The target is the divalent-cation tolerance protein CutA from Pseudoalteromonas.

Target sequence: MQLNEHTLGSKLSFDTIWAQRNSRQNTMSTPYRLVMTTCDSKDNAKHIAAHLVLNKLAACVNILPQLESIYMWQGEVTQSDEFKLLIKTKSALVNDVIEVIQTEHSYDVPEVQVIEITDGAQQYFNWMEEVLN

Starting antibody Fv, numbered sequentially along each chain: VH: QVQLVQSGAEVKKPGSSVKVSCKASGYIVSDQRLHWVRQAPGQGLEWIGYIFYSRGRLEYNQNFKDKATITADESTNTAYMELSSLRSEDTAFYFCARIKPENSYWGQGTTVTVSS VL: DIQLTQSPSSLSASVGDRVTMSCKSSQSLLYLIIGSSYLAWYQQKPGKAPKLLIYWADKLASGVPSRFSGSGSGTDFTLTISSLQPEDIATYYCHQDYSGHTFGGGTKLEIK

Computed backbone of the complex, before any changes:
């Protein structure tokens, strides 16, 4: 919706309300994290996932079906079949999660990224807290 | 291409200390677990501990907790193990190793001899 | 702590023989969900560092000859050499990383 900035009678009140509403939309991240890694085999993916869940370092690990990864390698477009892990955890355990991935992963330099979870269903977060260390 | 090269043999007197180095090439030593393993003459392999420097992790076999100190130096890509209060039963071959489920790389070993 | 017991402690065989050796764990190394056991086999030749042969009980490590195989699950594990070669003279160790790190006492293999 277009705003009419030169409407004198309502401009100050409208601008004040708009600023207050927009400042509340700047939410902080939750203590929860999504960690991602990519494996070249289902066996390695399952081993990492099981290790994380059984040691209460992850509440859940999704193993996405075999992916096609396309990337440039040594000047050539290369394709590989891989598995993606989506690891649901909390910030306090991220260091432990990354250690397990780097240790148990078949690659010498595994892909590992940590993504902040900014919002979510509180009942799901409560469950995560119950099952995590 | 991954290589672990250890410092040379050491002859030490009882009560002294020794520091063995393990220089990595082909990977960044602080980004993986680096293990130390002992083998006394004619004996089997005994795990001492590991460091995962970038993750701030140190783990020791309970039997070595007061004997060994494991450290690393990112600037030289080198791990170290110091043995304190040496006794004759500390005479052994000492290995550093990068151990992953599907592959492992081992240093050549360092002989530490403790004798008066 | 998990204890690994290897048997026999030494073994003598002829070139071409099928050779087996055992590793027994004081507790299960099995992750039931995935059906895999956290047991590795290493070969160590005199004066050399150990070399990985088998991981997760039955997976052959890269570059290892196919005459080597591992079997077993949970607490009882076997390393097999289907046709012994002269270069297989070594001591063989099992290793677990299910909880902490433990090596077995080793099986020394000699050629008759």
């Amino acid at each position: 919706m277009q705003l009419n900035e030169h409407t004198l009678g309502s401009k100050l009140s409208f601008d004040t309300i708009w600023a207050q509403r927009n400042s509340r939309q700047n939410t902080m991240s939750t203590p929860y994290r999504l960690v991602m890694t990519t494996c070249d085999s289902k066996d390695n993916a399952k081993h990492i996932a099981a290790h994380l869940v059984l040691n209460k370092l992850a509440a859940c690990v999704n193993i996405l079906p075999q992916l096609e990864s396309i990337y440039m390698w040594q000047g050539e477009v290369t394709q590989s079949d891989e598995f993606k892990l989506l690891i649901k955890t909390k910030s306090a355990l991220v260091n432990d999660v990354i250690e397990v991935i780097q240790t148990e992963h078949s690659y010498d330099v595994p892909e590992v990224q940590v993504i902040e979870i900014t919002d979510g269903a509180q009942q799901y977060f409560n469950w995560m807290e119950e099952v995590l260390n | 291409q991954v290589q672990l090269v250890q410092s040379g043999a050491e002859v030490k007197k009882p009560g002294s200390s020794v520091k063995v180095s393990c220089k990595a090439s082909g990977y960044i030593v602080s980004d993986q677990r680096l293990h130390w393993v002992r083998q006394a003459p004619g004996q089997g392999l005994e795990w001492i501990g590991y460091i995962f420097y970038s993750r701030g992790r140190l783990e020791y076999n309970q039997n070595f907790k007061d004997k060994a100190t494991i450290t690393a130096d990112e600037s030289t890509n080198t791990a170290y193990m110091e043995l304190s209060s040496l006794r004759s039963e500390d005479t052994a071959f000492y290995f550093c190793a990068r151990i992953k489920p599907e592959n492992s790389y081992w240093g050549q070993g360092t002989t530490v001899t403790v004798s008066s | 702590d998990i204890q690994l017991t290897q048997s026999p402690s030494s073994l003598s065989a002829s070139v071409g023989d099928r050779v087996t050796m055992s590793c027994k764990s004081s507790q299960s190394l099995l992750y039931l969900i995935i059906g895999s056991s956290y047991l590795a086999w290493y070969q160590q030749k005199p004066g050399k560092a150990p070399k990985l042969l088998i991981y997760w009980a039955d997976k052959l490590a890269s570059g290892v000859p196919s005459r080597f195989s591992g079997s077993g699950s949970g607490t009882d594990f076997t390393l097999t050499i289907s046709s012994l070669q002269p270069e297989d003279i070594a001591t063989y160790y099992c290793h677990q990383d299910y909880s902490g790190h433990t090596f077995g006492g080793g099986t020394k293999l000699e050629i008759k």

All structures and binding effects described here are computed, and none has been measured.

The first variant is VH F52W/R98Y. F52, in CDR-H2, lies against CutA E99 and Q102, while R98, in CDR-H3, forms a salt bridge with CutA D108. The pair is predicted to destabilize the complex severely, so the starting design stays. No reliable binding geometry emerges, leaving no new contacts to interpret. Tryptophan may be too bulky here, and tyrosine cannot replace arginine's charge, but neither explanation is tested alone.

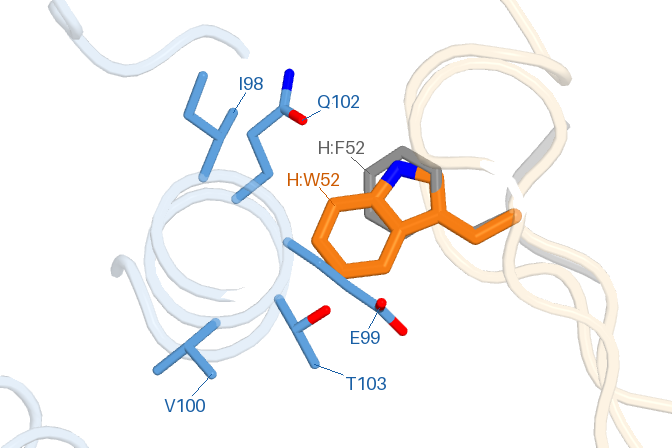
VH F52W laid onto the starting pose near CutA E99, Q102 and T103, with the old side chain gray, the new one orange and target residues blue. Throughout, dashed lines are the polar contacts of just the one model drawn; the text counts only contacts that most of the models share.

VL Y31L/S36L changes two positions in CDR-L1. Y31 rests on CutA A50, H51 and L54, whereas S36 has no consistent partner. This variant ranks higher and becomes the best design so far. L31 keeps only the contact with CutA L54, and L36 reaches CutA D43. Elsewhere, VH N103 gains a hydrogen bond to the backbone of CutA S106, while VH R33 loses one to CutA T103. The added contacts may outweigh the losses, though neither leucine can be credited separately.

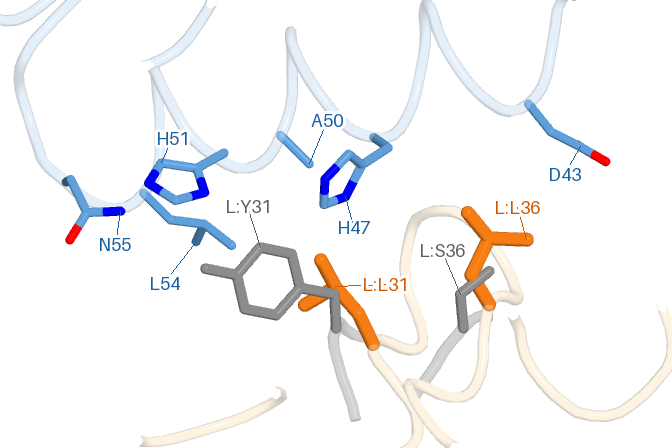
VL Y31L/S36L with CutA D43, H47, A50, H51 and L54.

Next, VH N103Q is paired with VL Y38F. N103 makes that backbone bond to CutA S106, and Y38 both touches and hydrogen-bonds to CutA H47. Predicted binding is greatly reduced, and neither substitution is kept. Q103 only grazes CutA S106 and D108, and F38 still meets H47 but has no hydroxyl to bond with it. Both changes look conservative, yet each removes a hydrogen bond, and either loss could contribute.

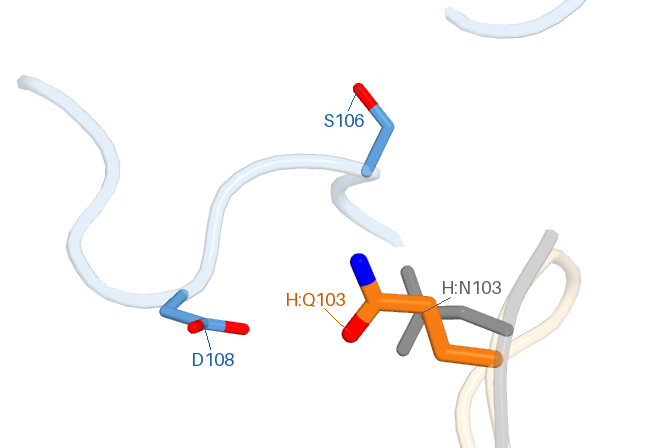
VH N103Q beside CutA S106 and D108.

VH Q32Y/K100T alters two residues that hydrogen-bond to the target backbone: Q32 at CutA Q102 and D108, and K100 at CutA Q102 and H105. The variant ranks lower than the best design so far and is dropped. Y32 retains the D108 bond and leans on Q102, but T100 hardly reaches CutA T103 and H105. Threonine is probably too short to stand in for lysine, whose charged tip suits backbone carbonyls. New bonds to CutA D108 from VH R98 and Y105 apparently do not compensate.

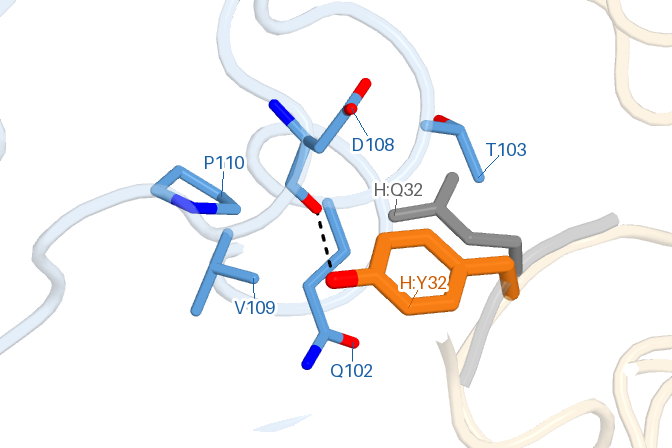
VH Q32Y with CutA Q102, T103 and D108.

In VH R33K/F52L, the CDR-H1 arginine being replaced pairs with CutA E99 and touches T103, while the phenylalanine covers CutA E99, Q102 and T103. These substitutions are predicted to stabilize the complex, and both carry forward. K33 takes a different salt-bridge partner, CutA E104, and L52 remains against E99 and T103. VH K100 also gains a bond to the CutA T103 backbone. Since VH R55 and R57 already sit near E99, a positive charge may be more useful at E104, although the leucine could matter too.

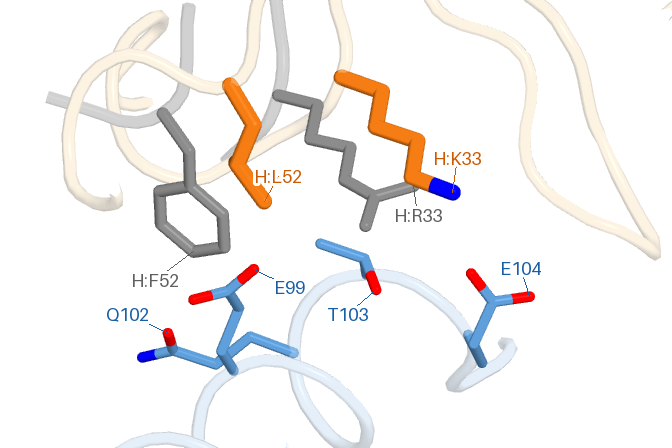
VH R33K/F52L with CutA E99, Q102, T103 and E104.

VL K59S replaces a CDR-L2 lysine that forms a salt bridge with CutA D43. Predicted binding is essentially unchanged, and the lysine stays. Serine makes no lasting target contact, so this bridge seems to add little, perhaps because water solvates the two charges nearly as well as they satisfy each other.

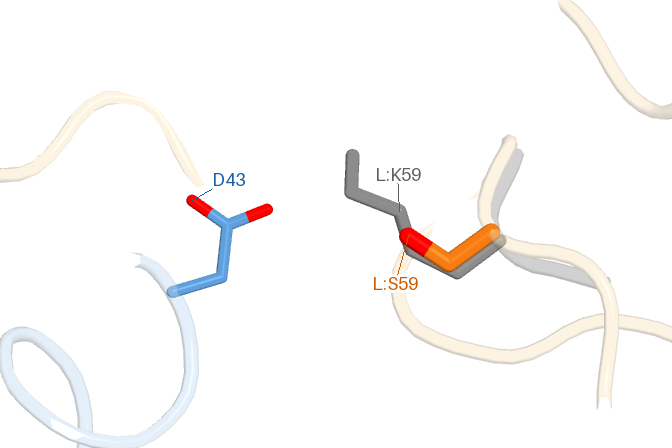
VL K59S and CutA D43.

Another variant combines VH P101L with VL L36E. P101 sits against CutA H47 and E104, and L36 against CutA D43. It ranks about level with the best design so far and is not adopted. L101 contacts CutA D43 and H47, and E36 finds a salt bridge with CutA K46. However, VH N103 loses its bond to CutA S106, and VH E102 comes close to the similarly charged CutA D43. Gains and losses plausibly cancel.

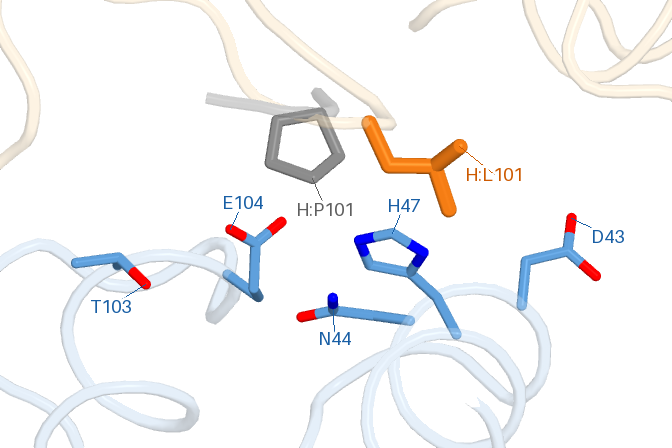
VH P101L among CutA D43, N44, H47 and E104.

VH D31L/N103L changes D31, which only brushes CutA Q102 and T103, and N103, the partner of the CutA S106 backbone. The combination is predicted to destabilize the complex and is set aside. L31 is just as peripheral as the aspartate, and the L103 side chain cannot hydrogen-bond. CutA E99 also loses its contact with VH L52 and its bridge to VH R57. Both replacements of N103 have now come with a lower rank, suggesting that asparagine's length and polarity fit here, though neither was made alone.

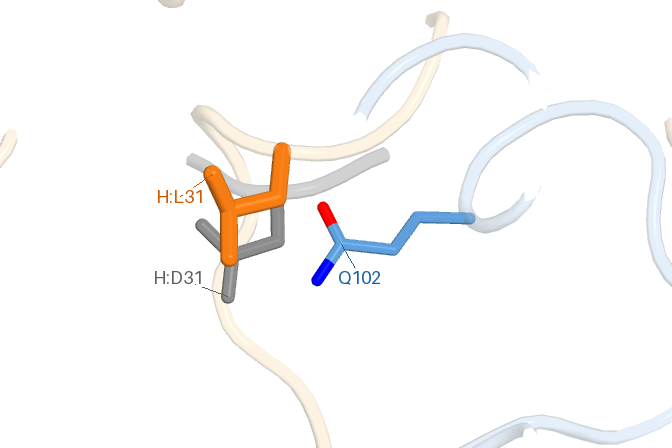
VH D31L near CutA Q102.

VL S37N involves a CDR-L1 serine with no persistent target contact. The ranking hardly moves, so serine is retained. Asparagine finds no partner either, and although neighboring VL L36 picks up CutA H47, position 37 appears to contribute little.

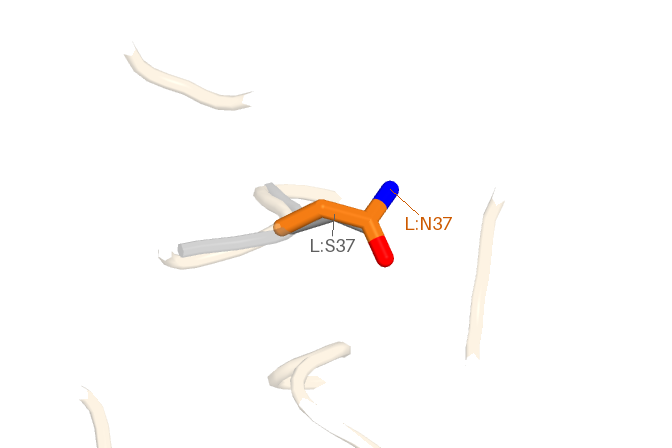
VL S37N, with no target residue close enough to be drawn.

VH R55S replaces a CDR-H2 arginine that lies along CutA N95 and E99 and forms a salt bridge with the latter. Predicted binding is improved, making this the best design so far. S55 hydrogen-bonds to E99, and here the gain belongs to a single substitution. The contacts alone do not explain why giving up a salt bridge helps. Possibly serine satisfies the carboxylate without immobilizing a long side chain or crowding another positive charge beside VH R57.

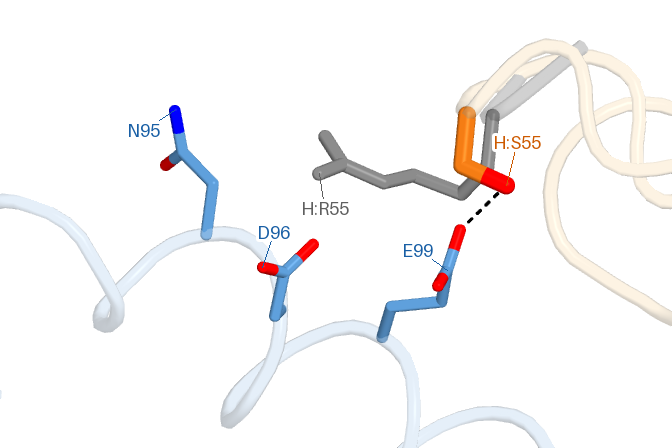
VH R55S with CutA N95, D96 and E99.

In VL L36A/Y38N, the original leucine touches CutA D43, and the tyrosine holds CutA H47 through packing and a hydrogen bond. The variant ranks far lower and is discarded. It cannot be placed on the target with confidence, so its contacts are unknown. Shortening both side chains probably removes support for this CutA helix. The result echoes the variant containing VL Y38F, although both carried a second substitution.

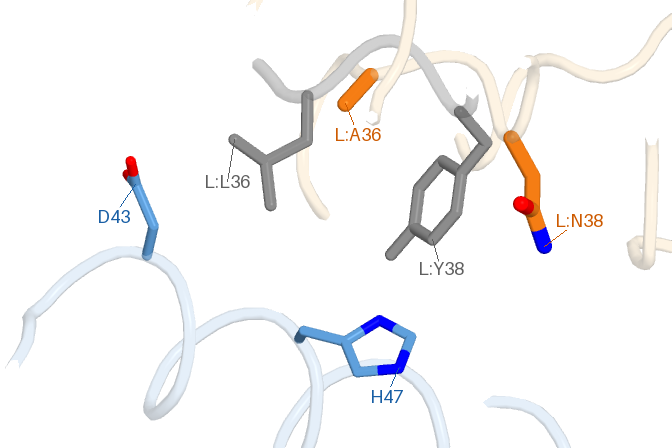
VL L36A/Y38N with CutA D43 and H47.

VH R57K comes together with VL D97F. At this stage R57 makes only glancing contact with CutA E99, and D97, in CDR-L3, has no regular partner. The pair is predicted to stabilize the complex, and both are kept. K57 forms a salt bridge with E99, F97 makes no sustained contact, and VH E102 gains packing and a backbone hydrogen bond at CutA N44. The bridge is a plausible cause, but removing an aspartate that lay near CutA E104 in the starting design could also help.

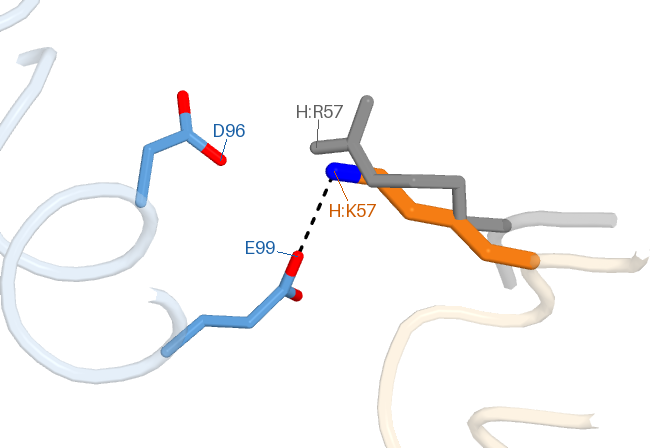
VH R57K beside CutA D96 and E99.

VL I34W changes a CDR-L1 isoleucine that nestles against CutA K46 and A50 and bonds to K46 through its own backbone. Predicted binding is reduced, so isoleucine stays. W34 bonds to the K46 backbone and touches CutA K46 and I63, but leaves A50, while VL L31 loses CutA L54. The large ring may shift the loop away from that small hydrophobic patch.

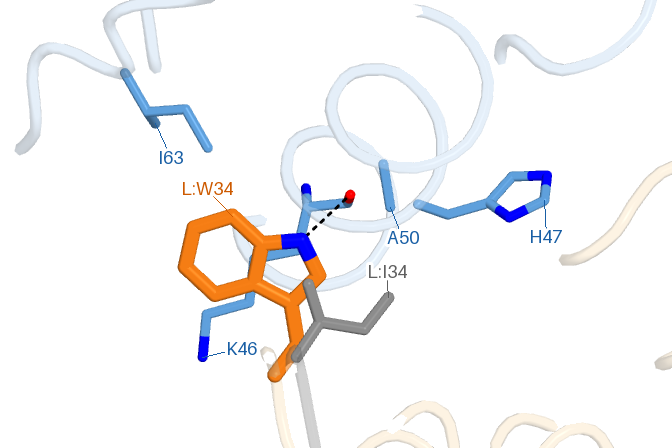
VL I34W with CutA K46, H47, A50 and I63.

In VH Q32Y/E102T, the glutamine starts out bonded to the CutA Q102 backbone. E102, despite lying near acidic CutA D40, hydrogen-bonds to CutA S41, S106 and the N44 backbone. This variant is predicted to destabilize the complex strongly and is not kept. Y32 again rests on Q102 and bonds to the CutA D108 backbone, whereas T102 merely touches S106. Losing the glutamate's network is a likely cause, but Q32Y appears in two lower-ranked variants and may share the blame.

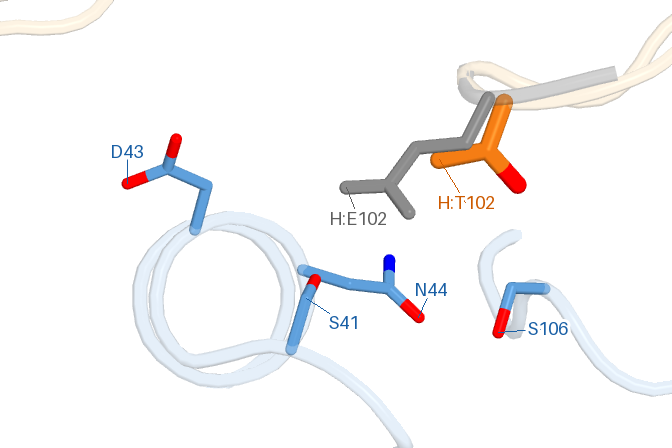
VH E102T with CutA S41, D43, N44 and S106.

The best design overall carries VH R33K/F52L/R55S/R57K and VL Y31L/S36L/D97F. It ranks far higher than the start, and its interface is predicted with confidence.

Final sequence: VH: QVQLVQSGAEVKKPGSSVKVSCKASGYIVSDQKLHWVRQAPGQGLEWIGYILYSSGKLEYNQNFKDKATITADESTNTAYMELSSLRSEDTAFYFCARIKPENSYWGQGTTVTVSS VL: DIQLTQSPSSLSASVGDRVTMSCKSSQSLLLLIIGLSYLAWYQQKPGKAPKLLIYWADKLASGVPSRFSGSGSGTDFTLTISSLQPEDIATYYCHQFYSGHTFGGGTKLEIK

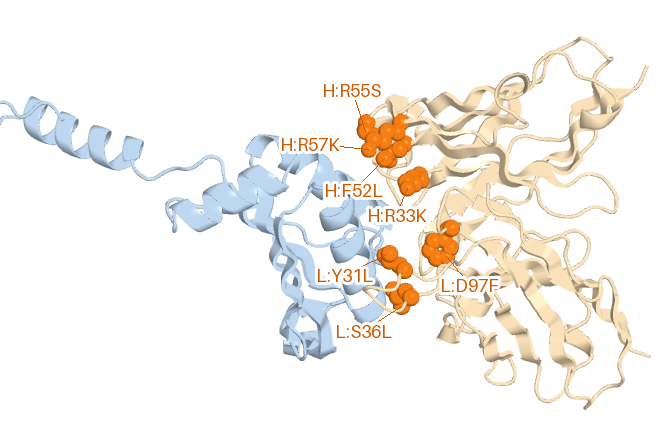
The whole final complex, with CutA pale blue, the Fv pale orange and side chains that differ from the start as orange spheres.

Against CutA, the predictions favor a heavy chain that meets the acidic residues with well-placed partners: VH K33 for E104, K57 and a small polar S55 for E99, and R98 for D108, with a medium-sized hydrophobe at VH 52. They also favor keeping the CDR-H3 hydrogen bonds, with a long lysine at VH 100 reaching the target backbone, glutamate at 102 linking CutA S41, N44 and S106, and asparagine at 103.

On the light chain, they favor aliphatic residues at VL 31 and 34 against CutA L54 and A50, and tyrosine at VL 38 on CutA H47, alongside the untested VL W56. VL L36 covers CutA D43, while VL 37 and 59 tolerate the substitutions tried. The changes to avoid are tryptophan at VL 34 and, on the less direct evidence of paired substitutions, larger aromatics at VH 32, 52 or 98 and replacements that strip hydrogen bonds from VL 38 or VH 100, 102 and 103.